Variants of an antibody Fv against a Shouchella DUF2087 protein

The target was the DUF2087 domain-containing protein from Shouchella: MKIGQLEKENIIRHFIGKDGRLKTIPAKFKKKLILLEHMLTGLEENIVYEEREINAHIQSFHDDFATIRRAWVETGFMERKEGRYTLVSPAKRPAFFNETN

The starting Fv, with heavy (HC) and light (LC) chains each numbered sequentially, was: VH: QVQLQQSGPRLVRPSQTLSLTCAISGDSVSNSGSIWSWIRQSPSRGLEWLGRTFYHYVWINDYAVSVKSRITVNPDTSRNQFTLQLNSVTPEDTALYYCARALRTEPSARNHVFEYWGQGTLVTVSS VL: QSALTQPASVSGSPGQSITISCTGTSSKLGNGRSVNWYQQHPDKAPKVLLYENSKRASGVSSRFSGSKSGNTASLTISGLQAEDQADYHCSSRFSVDELVFGGGTKLTVL

This is the structural model for those sequences.
């Protein structure tokens, strides 16, 4: 099933406060994936990030950066290699993120 | 074609708030493919990015560390514009202020290619 | 003081090639971050020339080329013309709240 732009918008607005911060981590897998994807905003392809840089980026959204960072790797939003992180292109992410066909 | 037209006062007294407006034609301030930024230029510091606002499911604001405690960038969808407010100004805030539009593409690294610029507003901060 | 260092000025004669450098630290430019280049004529807003180190913006002459090696990006202008006399700025984004321009380079065409 495709996740429409309006559905993503409604879910994001429910979990993201006016200050742009995540209020709680969603329990349901679909909602969690939408918020995990949203928190990638501002990261760029082709940059090799140090863990400290990823932690700082996540902290703009949520204090528990270790949980979010780990979830990004587990869900295929990021790759970790030798303590460094790179953003996975949308086309290479697991199909449940990008079922637009 | 995107055009950006700036307005606002040219003289602001120390400790007051500098306020500038950037009116947009040829695009919408709420277009999720666009990032709306303020940049200033002075002889001593050159070009300085100040902050941005953009719509991506919610409004997102990012501000330069050097001004984060004093700056607000607000979209105004009804007038199709965005504003800069810089609080507690000093003479060191005297500069030529520009608004600019960058393309936001996921997952592109082009988020900060400023393709369209306003005409510039010279703001002097002095008693 | 900018995290991106450019020479204050360069000069060249018509028809020559010149190169303007933009140098950062390994933590700023050595990790895959790209550099954009802007041209600014007197009393005008900057105009983008190159993005992603070497890609030309729409309408930009092929006389403008760019590269990045290690911590240094370079803008090369071949076949120098009088209209190339301007200020040139590099820029790079280091984080969501840190986008930096170099100090700028004034190009004089003799």
């Amino acid at each position: 099933m495709k996740i429409g732009q309006l559905e993503k918008e409604n879910i994001i607005r429910h979990f993201i406060g006016k200050d742009g911060r995540l209020k709680t981590i969603p329990a349901k897998f679909k909602k969690k994936l939408i918020l995990l994807e949203h928190m990638l905003t501002g990261l760029e392809e082709n940059i090799v990030y140090e863990e400290r840089e990823i932690n700082a980026h996540i902290q703009s959204f949520h204090d528990d950066f270790a949980t979010i960072r780990r979830a990004w790797v587990e869900t295929g939003f990021m790759e970790r290699k030798e303590g460094r992180y790179t953003l996975v292109s949308p086309a290479k992410r697991p199909a449940f993120f990008n079922e637009t066909n | 074609q995107v055009q950006l037209q700036q307005s606002g006062p040219r003289l602001v007294r120390p400790s007051q708030t500098l306020s500038l407006t950037c009116a947009i034609s040829g695009d919408s301030v709420s277009n999720s493919g666009s990032i709306w930024s303020w940049i200033r230029q002075s002889p001593s510091r050159g070009l300085e990015w100040l902050g941005r606002t953009f719509y991506h499911y919610v409004w997102i604001n990012d501000y330069a560390v050097s001004v984060k405690s004093r700056i607000t960038v607000n979209p105004d969808t009804s007038r199709n514009q965005f504003t800069l407010q810089l609080n507690s100004v000093t003479p060191e805030d005297t500069a030529l202020y520009y608004c600019a539009r960058a393309l936001r593409t996921e997952p592109s690294a082009r988020n900060h290619v400023f393709e369209y610029w306003g005409q510039g507003t010279l703001v002097t901060v002095s008693s | 003081q900018s995290a991106l260092t450019q020479p204050a000025s360069v000069s060249g004669s018509p028809g020559q090639s010149i190169t303007i450098s933009c140098t950062g630290t390994s933590s700023k430019l050595g990790n895959g971050r790209s550099v954009n280049w802007y041209q600014q004529h007197p009393d005008k807003a900057p105009k983008v020339l190159l993005y992603e180190n070497s890609k030309r913006a729409s309408g930009v002459s092929s006389r403008f080329s760019g590269s990045k090696s290690g911590n240094t990006a370079s803008l090369t202008i071949s076949g120098l013309q009088a209209e190339d006399q301007a200020d040139y700025h590099c820029s790079s984004r280091f984080s969501v709240d840190e986008l930096v321009f170099g100090g700028g380079t004034k190009l004089t065409v003799l």

All structures and effects on binding were computed, not measured, and reflect how a predicted interface was judged.

(1) LC V96Q replaced a CDR-L3 valine that lay against target G42. Under this edit, predicted affinity rose sharply, and the mutant became the working design. The glutamine rested on target H57 and hydrogen-bonded to S60, suggesting that its length and amide reached a polar partner unavailable to valine.

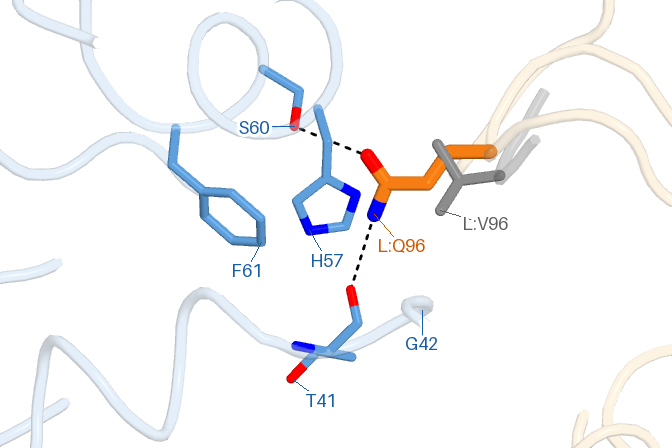
LC V96Q, with the old side chain gray, the new one orange, and target T41, G42, H57, S60 and F61 blue. Only one of the repeated predictions is pictured each time, with dashes for its possible hydrogen bonds; the text counts only contacts that most of the models share.

(2) LC D97R reversed the charge of the next residue, which had no lasting target contact. With this edit, the Fv's modelled hold loosened, so aspartate stayed. The arginine only grazed target S60, and HC P107 lost contact with target E44, perhaps through a small adjustment across the interface.

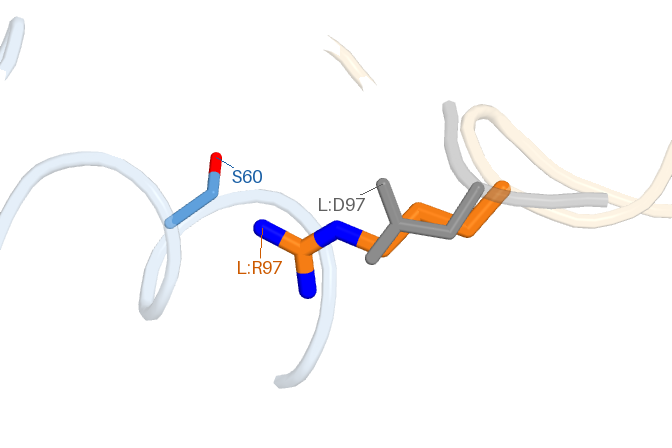
LC D97R beside target S60.

(3) HC P107N was paired with LC R33K. The CDR-H3 proline had touched target E44, E45, L87 and P90, while the CDR-L1 arginine touched target I47 and formed a salt bridge with E53. Once both edits were in, predicted affinity was higher, and both were kept. The asparagine hydrogen-bonded to target R93 and the backbone of L40 and L43, touched L87, and made a main-chain bond with E45. The lysine retained only the salt bridge. Proline cannot donate hydrogen bonds, so replacing it plausibly helped, though neither edit was tested alone.

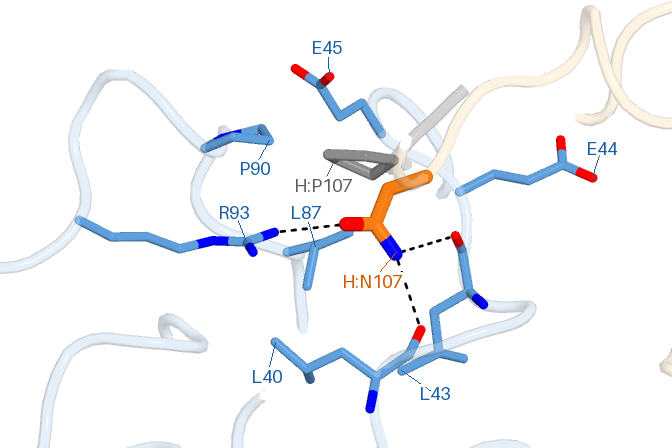
HC P107N among target L40, L43, E44, E45, L87, P90 and R93.

(4) HC A109H and LC R93S replaced an alanine that skimmed target E44 and an arginine that bound both the E44 carboxylate and the G42 backbone. The pair greatly weakened predicted binding and was dropped. The mutant could not be placed reliably on the target. Loss of the salt bridge was a likely cause, although the histidine may have contributed.

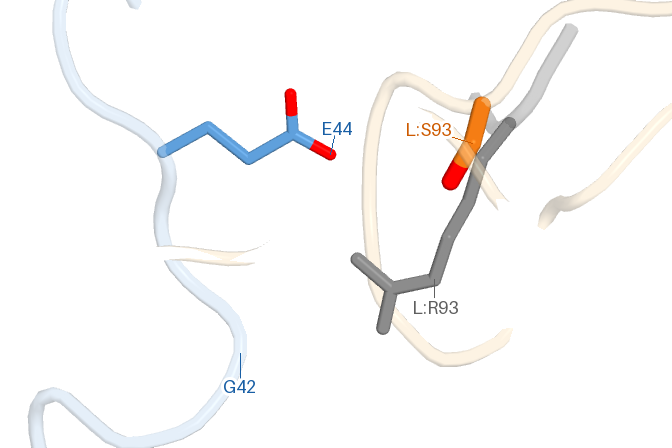
LC R93S with target G42 and E44.

(5) HC Y55E and HC H112R changed a CDR-H2 tyrosine hydrogen-bonded to target E9 and R13 and a CDR-H3 histidine that brushed target E44. Compared with the working design, the mutant gave far looser predicted binding and was set aside. The arginine gained a salt bridge with target E44, but the glutamate scarcely reached R13, and contacts with target K8 and R93 lapsed elsewhere. A negative charge near target E9 may have been unfavorable, though the two effects were not separated.

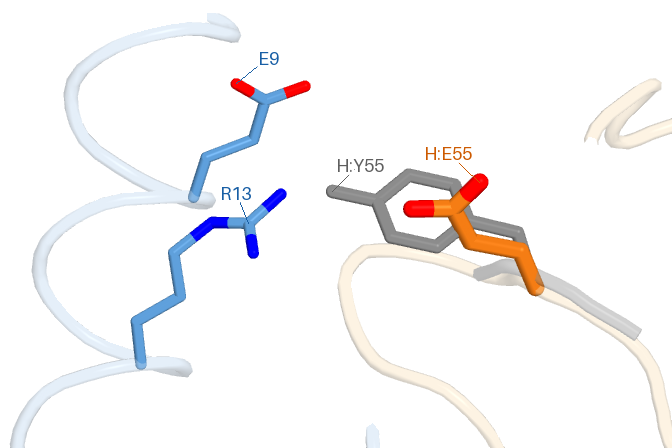
HC Y55E with target E9 and R13.

(6) HC N107Y and LC Q96V replaced the asparagine bonded to target L40, L43, E45 and R93 and the glutamine that met target H57 and S60. As far as predicted binding went, the pair was beneficial, and it entered the working design. The tyrosine kept the bonds to target E45 and R93 and nestled against L40, L87, P90 and R93. The restored valine touched only target H57, while LC N31 gained hydrogen bonds to target E50 and R84. Together, these gains apparently outweighed the bonds given up.

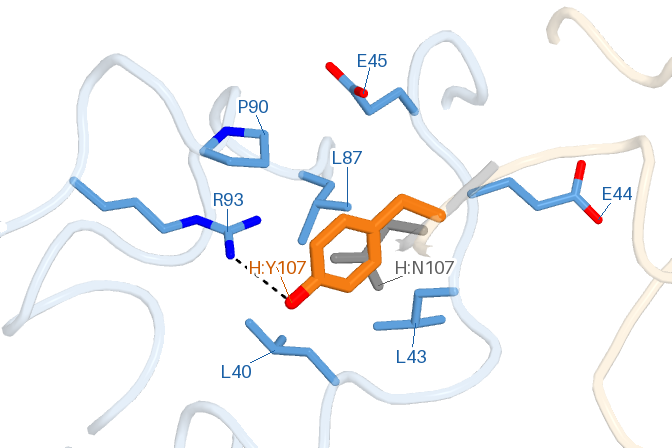
HC N107Y among target L40, L43, E44, E45, L87, P90 and R93.

(7) HC Y107L removed the ring that lay among target L40, L87, P90 and R93. Under this edit, computed affinity fell steeply, and tyrosine was retained. Leucine preserved the main-chain bond to target E45 and touched E45, L87 and P90, but missed L40 and R93. Its branched shape, with no polar tip, probably suited the site poorly.

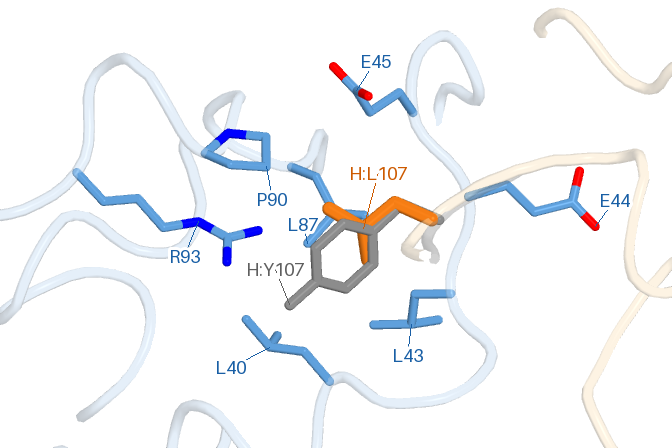
HC Y107L with target L40, L43, E44, E45, L87, P90 and R93.

(8) HC V58S altered a CDR-H2 valine resting on target I16. With serine there, the predicted hold loosened greatly, and the edit was discarded. Serine made only glancing contact with target I12, I16 and H38, and HC Y55 and Y57 lost their hydrogen bonds to target R13. The valine's nonpolar contact may have kept the loop seated on this helix.

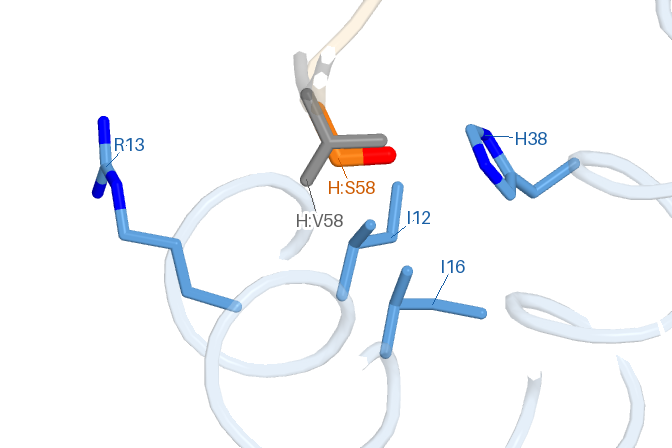
HC V58S near target I12, R13, I16 and H38.

(9) HC Y107S and HC S108R replaced the tyrosine bonded to target E45 and R93 and an adjacent serine that grazed target L43 and E44. Once both were in the sequence, expected affinity was much lower, and neither was kept. No dependable pose emerged, so the contacts could not show which edit was responsible.

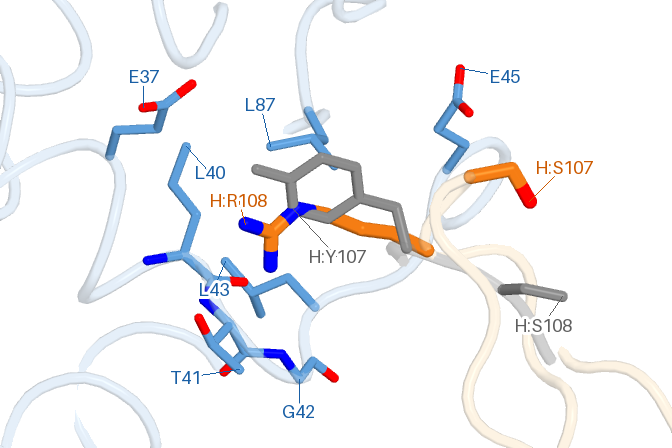
HC Y107S and S108R, laid onto the earlier design's pose, with target E37, L40, T41, G42, L43, E45 and L87.

(10) HC Y107L was combined with HC H112K, changing the same tyrosine and a histidine that now hydrogen-bonded to target E44. These edits severely weakened modelled binding and were rejected. The mutant's placement was uncertain. Leucine alone had been costly enough to account for the decline, leaving the lysine's effect unknown.

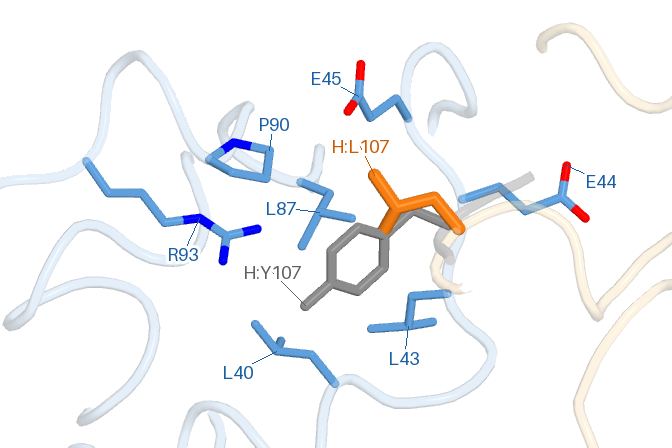
HC Y107L amid target L40, L43, E44, E45, L87, P90 and R93.

(11) HC Y55F removed the hydroxyl that bonded to target R13. Compared with the working design, it produced roughly equivalent predicted binding, and tyrosine stayed. Phenylalanine merely brushed target R13, implying that this hydrogen bond added little while the ring remained.

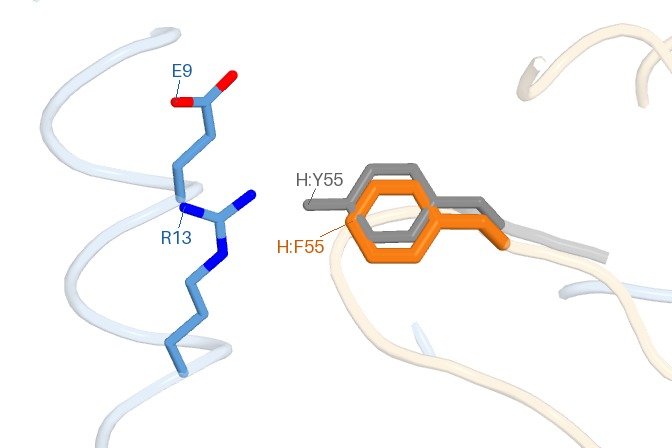
HC Y55F with target E9 and R13.

(12) HC Y107V again replaced the tyrosine contacting target L40, E45, L87, P90 and R93. For predicted binding, the edit was strongly detrimental, and it was not adopted. Valine held no persistent contact, even through its main chain. Branching so close to the backbone may have disfavored the loop shape that paired with target E45.

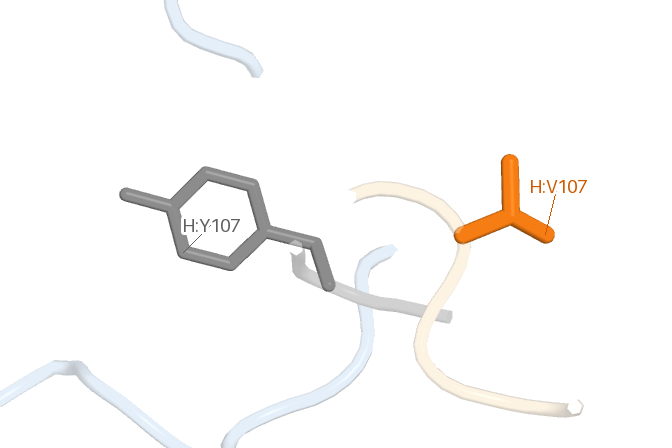
HC Y107V, with the old binder laid onto the new pose and no target residue near enough to draw.

(13) HC Y57F changed a tyrosine that lay along target K8, E9, I12 and H38 and made a backbone hydrogen bond to R13. Under this edit, predicted affinity held about steady, and the working design stood. Phenylalanine kept those contacts and also reached target Q5, so the hydroxyl appeared dispensable.

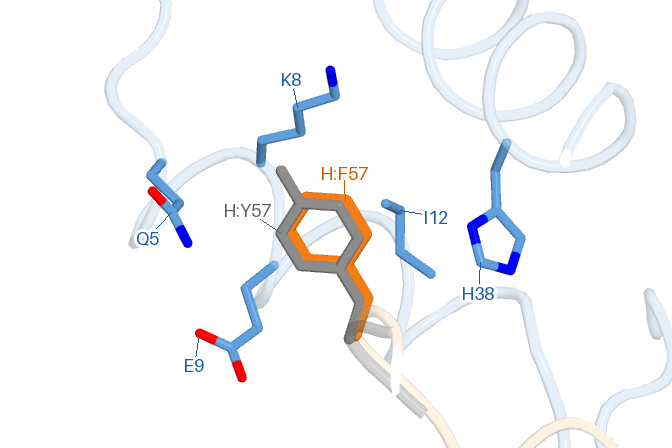
HC Y57F against target Q5, K8, E9, I12 and H38.

(14) HC Y57D put a short, acidic side chain in place of that same ring. With this edit, the computed hold loosened drastically, and tyrosine remained. No reliable binding mode was found. Aspartate presumably could not cover target I12 and may have been repelled by E9.

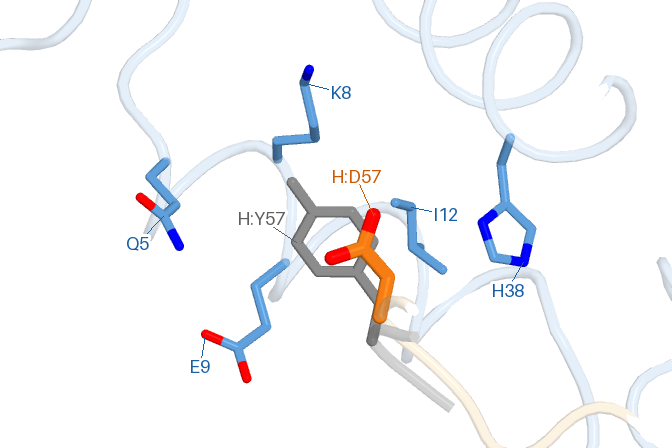
HC Y57D, laid onto the earlier design's pose, with target Q5, K8, E9, I12 and H38.

(15) HC F54W enlarged a CDR-H2 ring that sat on target T41. The edit weakened predicted binding and was left out. Tryptophan still touched target T41 and added G42, so the contacts did not explain the decline.

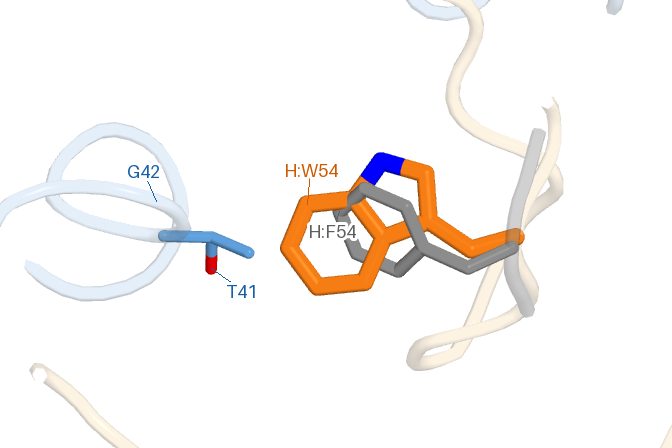
HC F54W beside target T41 and G42.

(16) HC Y107G and LC F94A removed the ring among target L40, L87, P90 and R93 and another that skimmed target E53. Once both were in place, predicted affinity was essentially unchanged, and the working design was retained. Glycine kept the main-chain bond to target E45, while alanine had no stable contact. LC N31 lost its bonds to target E50 and R84 and its packing against V48. In return, HC Y55 bonded to target E9, LC R93 pressed against target E44, and LC V96 met target Y49. Glycine's flexibility, the smaller LC side chain, or both may have allowed this compensation.

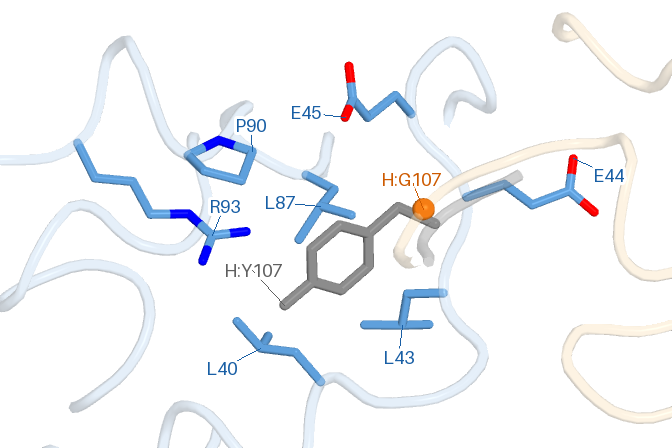
HC Y107G with target L40, L43, E44, E45, L87, P90 and R93.

(17) LC K33W and LC R93N replaced the residues salt-bridged to target E53 and E44, which also contacted I47 and G42, respectively. Relative to the working design, the mutant showed far looser predicted binding and was discarded. Its position on the target was unresolved. Removing positive charge opposite this acidic surface was the probable cause, though neither edit could be singled out.

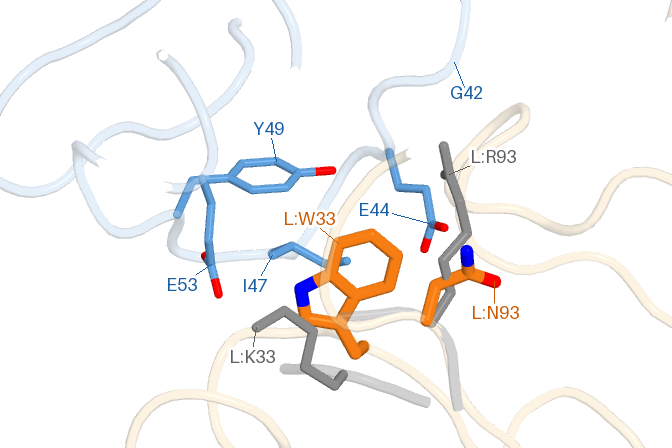
LC K33W and R93N, laid onto the earlier design's pose, with target G42, E44, I47, Y49 and E53.

(18) HC F54Y and LC N31D changed the ring on target T41 and a CDR-L1 asparagine bonded to target E50, R84 and the V48 backbone. As far as modelled binding went, the pair was highly detrimental and was not kept. Tyrosine stayed on target T41, but aspartate made only a backbone hydrogen bond to R84. The pose shifted: HC Y107 lost target L40, E45 and L87, while HC A109 met target I47 and HC R110 and N111 bonded to target E44. Repulsion between the aspartate and target E50 could have driven the shift, although the added hydroxyl may also have mattered.

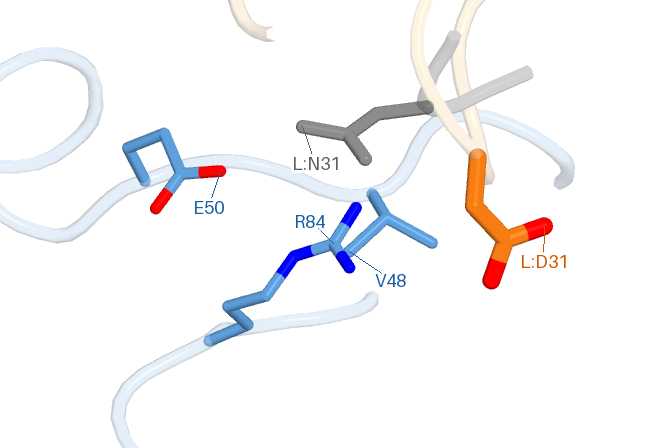
LC N31D with target V48, E50 and R84.

The best design overall was mutant 6, which differed from the start by HC P107Y and LC R33K and was predicted to bind far better, with a confidently modelled interface: VH: QVQLQQSGPRLVRPSQTLSLTCAISGDSVSNSGSIWSWIRQSPSRGLEWLGRTFYHYVWINDYAVSVKSRITVNPDTSRNQFTLQLNSVTPEDTALYYCARALRTEYSARNHVFEYWGQGTLVTVSS VL: QSALTQPASVSGSPGQSITISCTGTSSKLGNGKSVNWYQQHPDKAPKVLLYENSKRASGVSSRFSGSKSGNTASLTISGLQAEDQADYHCSSRFSVDELVFGGGTKLTVL

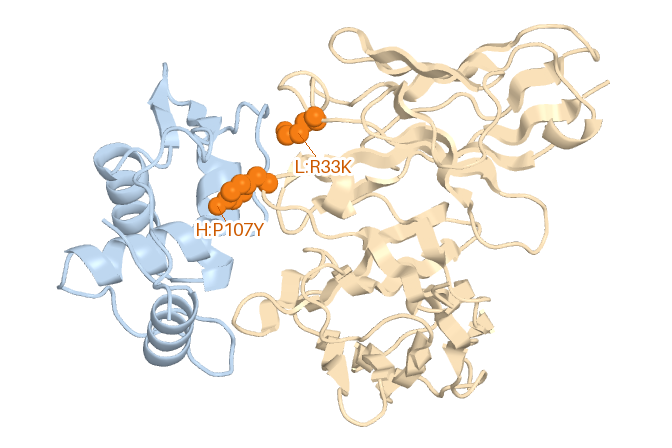
The final complex, with the target pale blue, the binder pale orange and side chains that differ from the start as orange spheres.

The predictions favored nonpolar contact with the target's first helix, through tyrosine or phenylalanine at HC 57 and valine at HC 58, with either ring accepted at HC 55. Phenylalanine at HC 54 suited target T41. Along the target's acidic stretch, the favored designs kept positive residues at LC 93 and LC 33, facing E44 and E53, and asparagine at LC 31 beside target V48 and E50, though these preferences rested on paired edits. Glutamine at LC 96 helped greatly in the starting design, but valine sufficed alongside HC Y107.

At HC 107, the predictions favored a main-chain bond to target E45, with tyrosine also reaching target L40, L87, P90 and R93. Glycine did about as well when accompanied by LC F94A. The choices to avoid were leucine or valine at HC 107, serine at HC 58, tryptophan at HC 54 and aspartate at HC 57. Paired edits also argued against acidic residues at HC 55 or LC 31 and against giving up the LC salt bridges.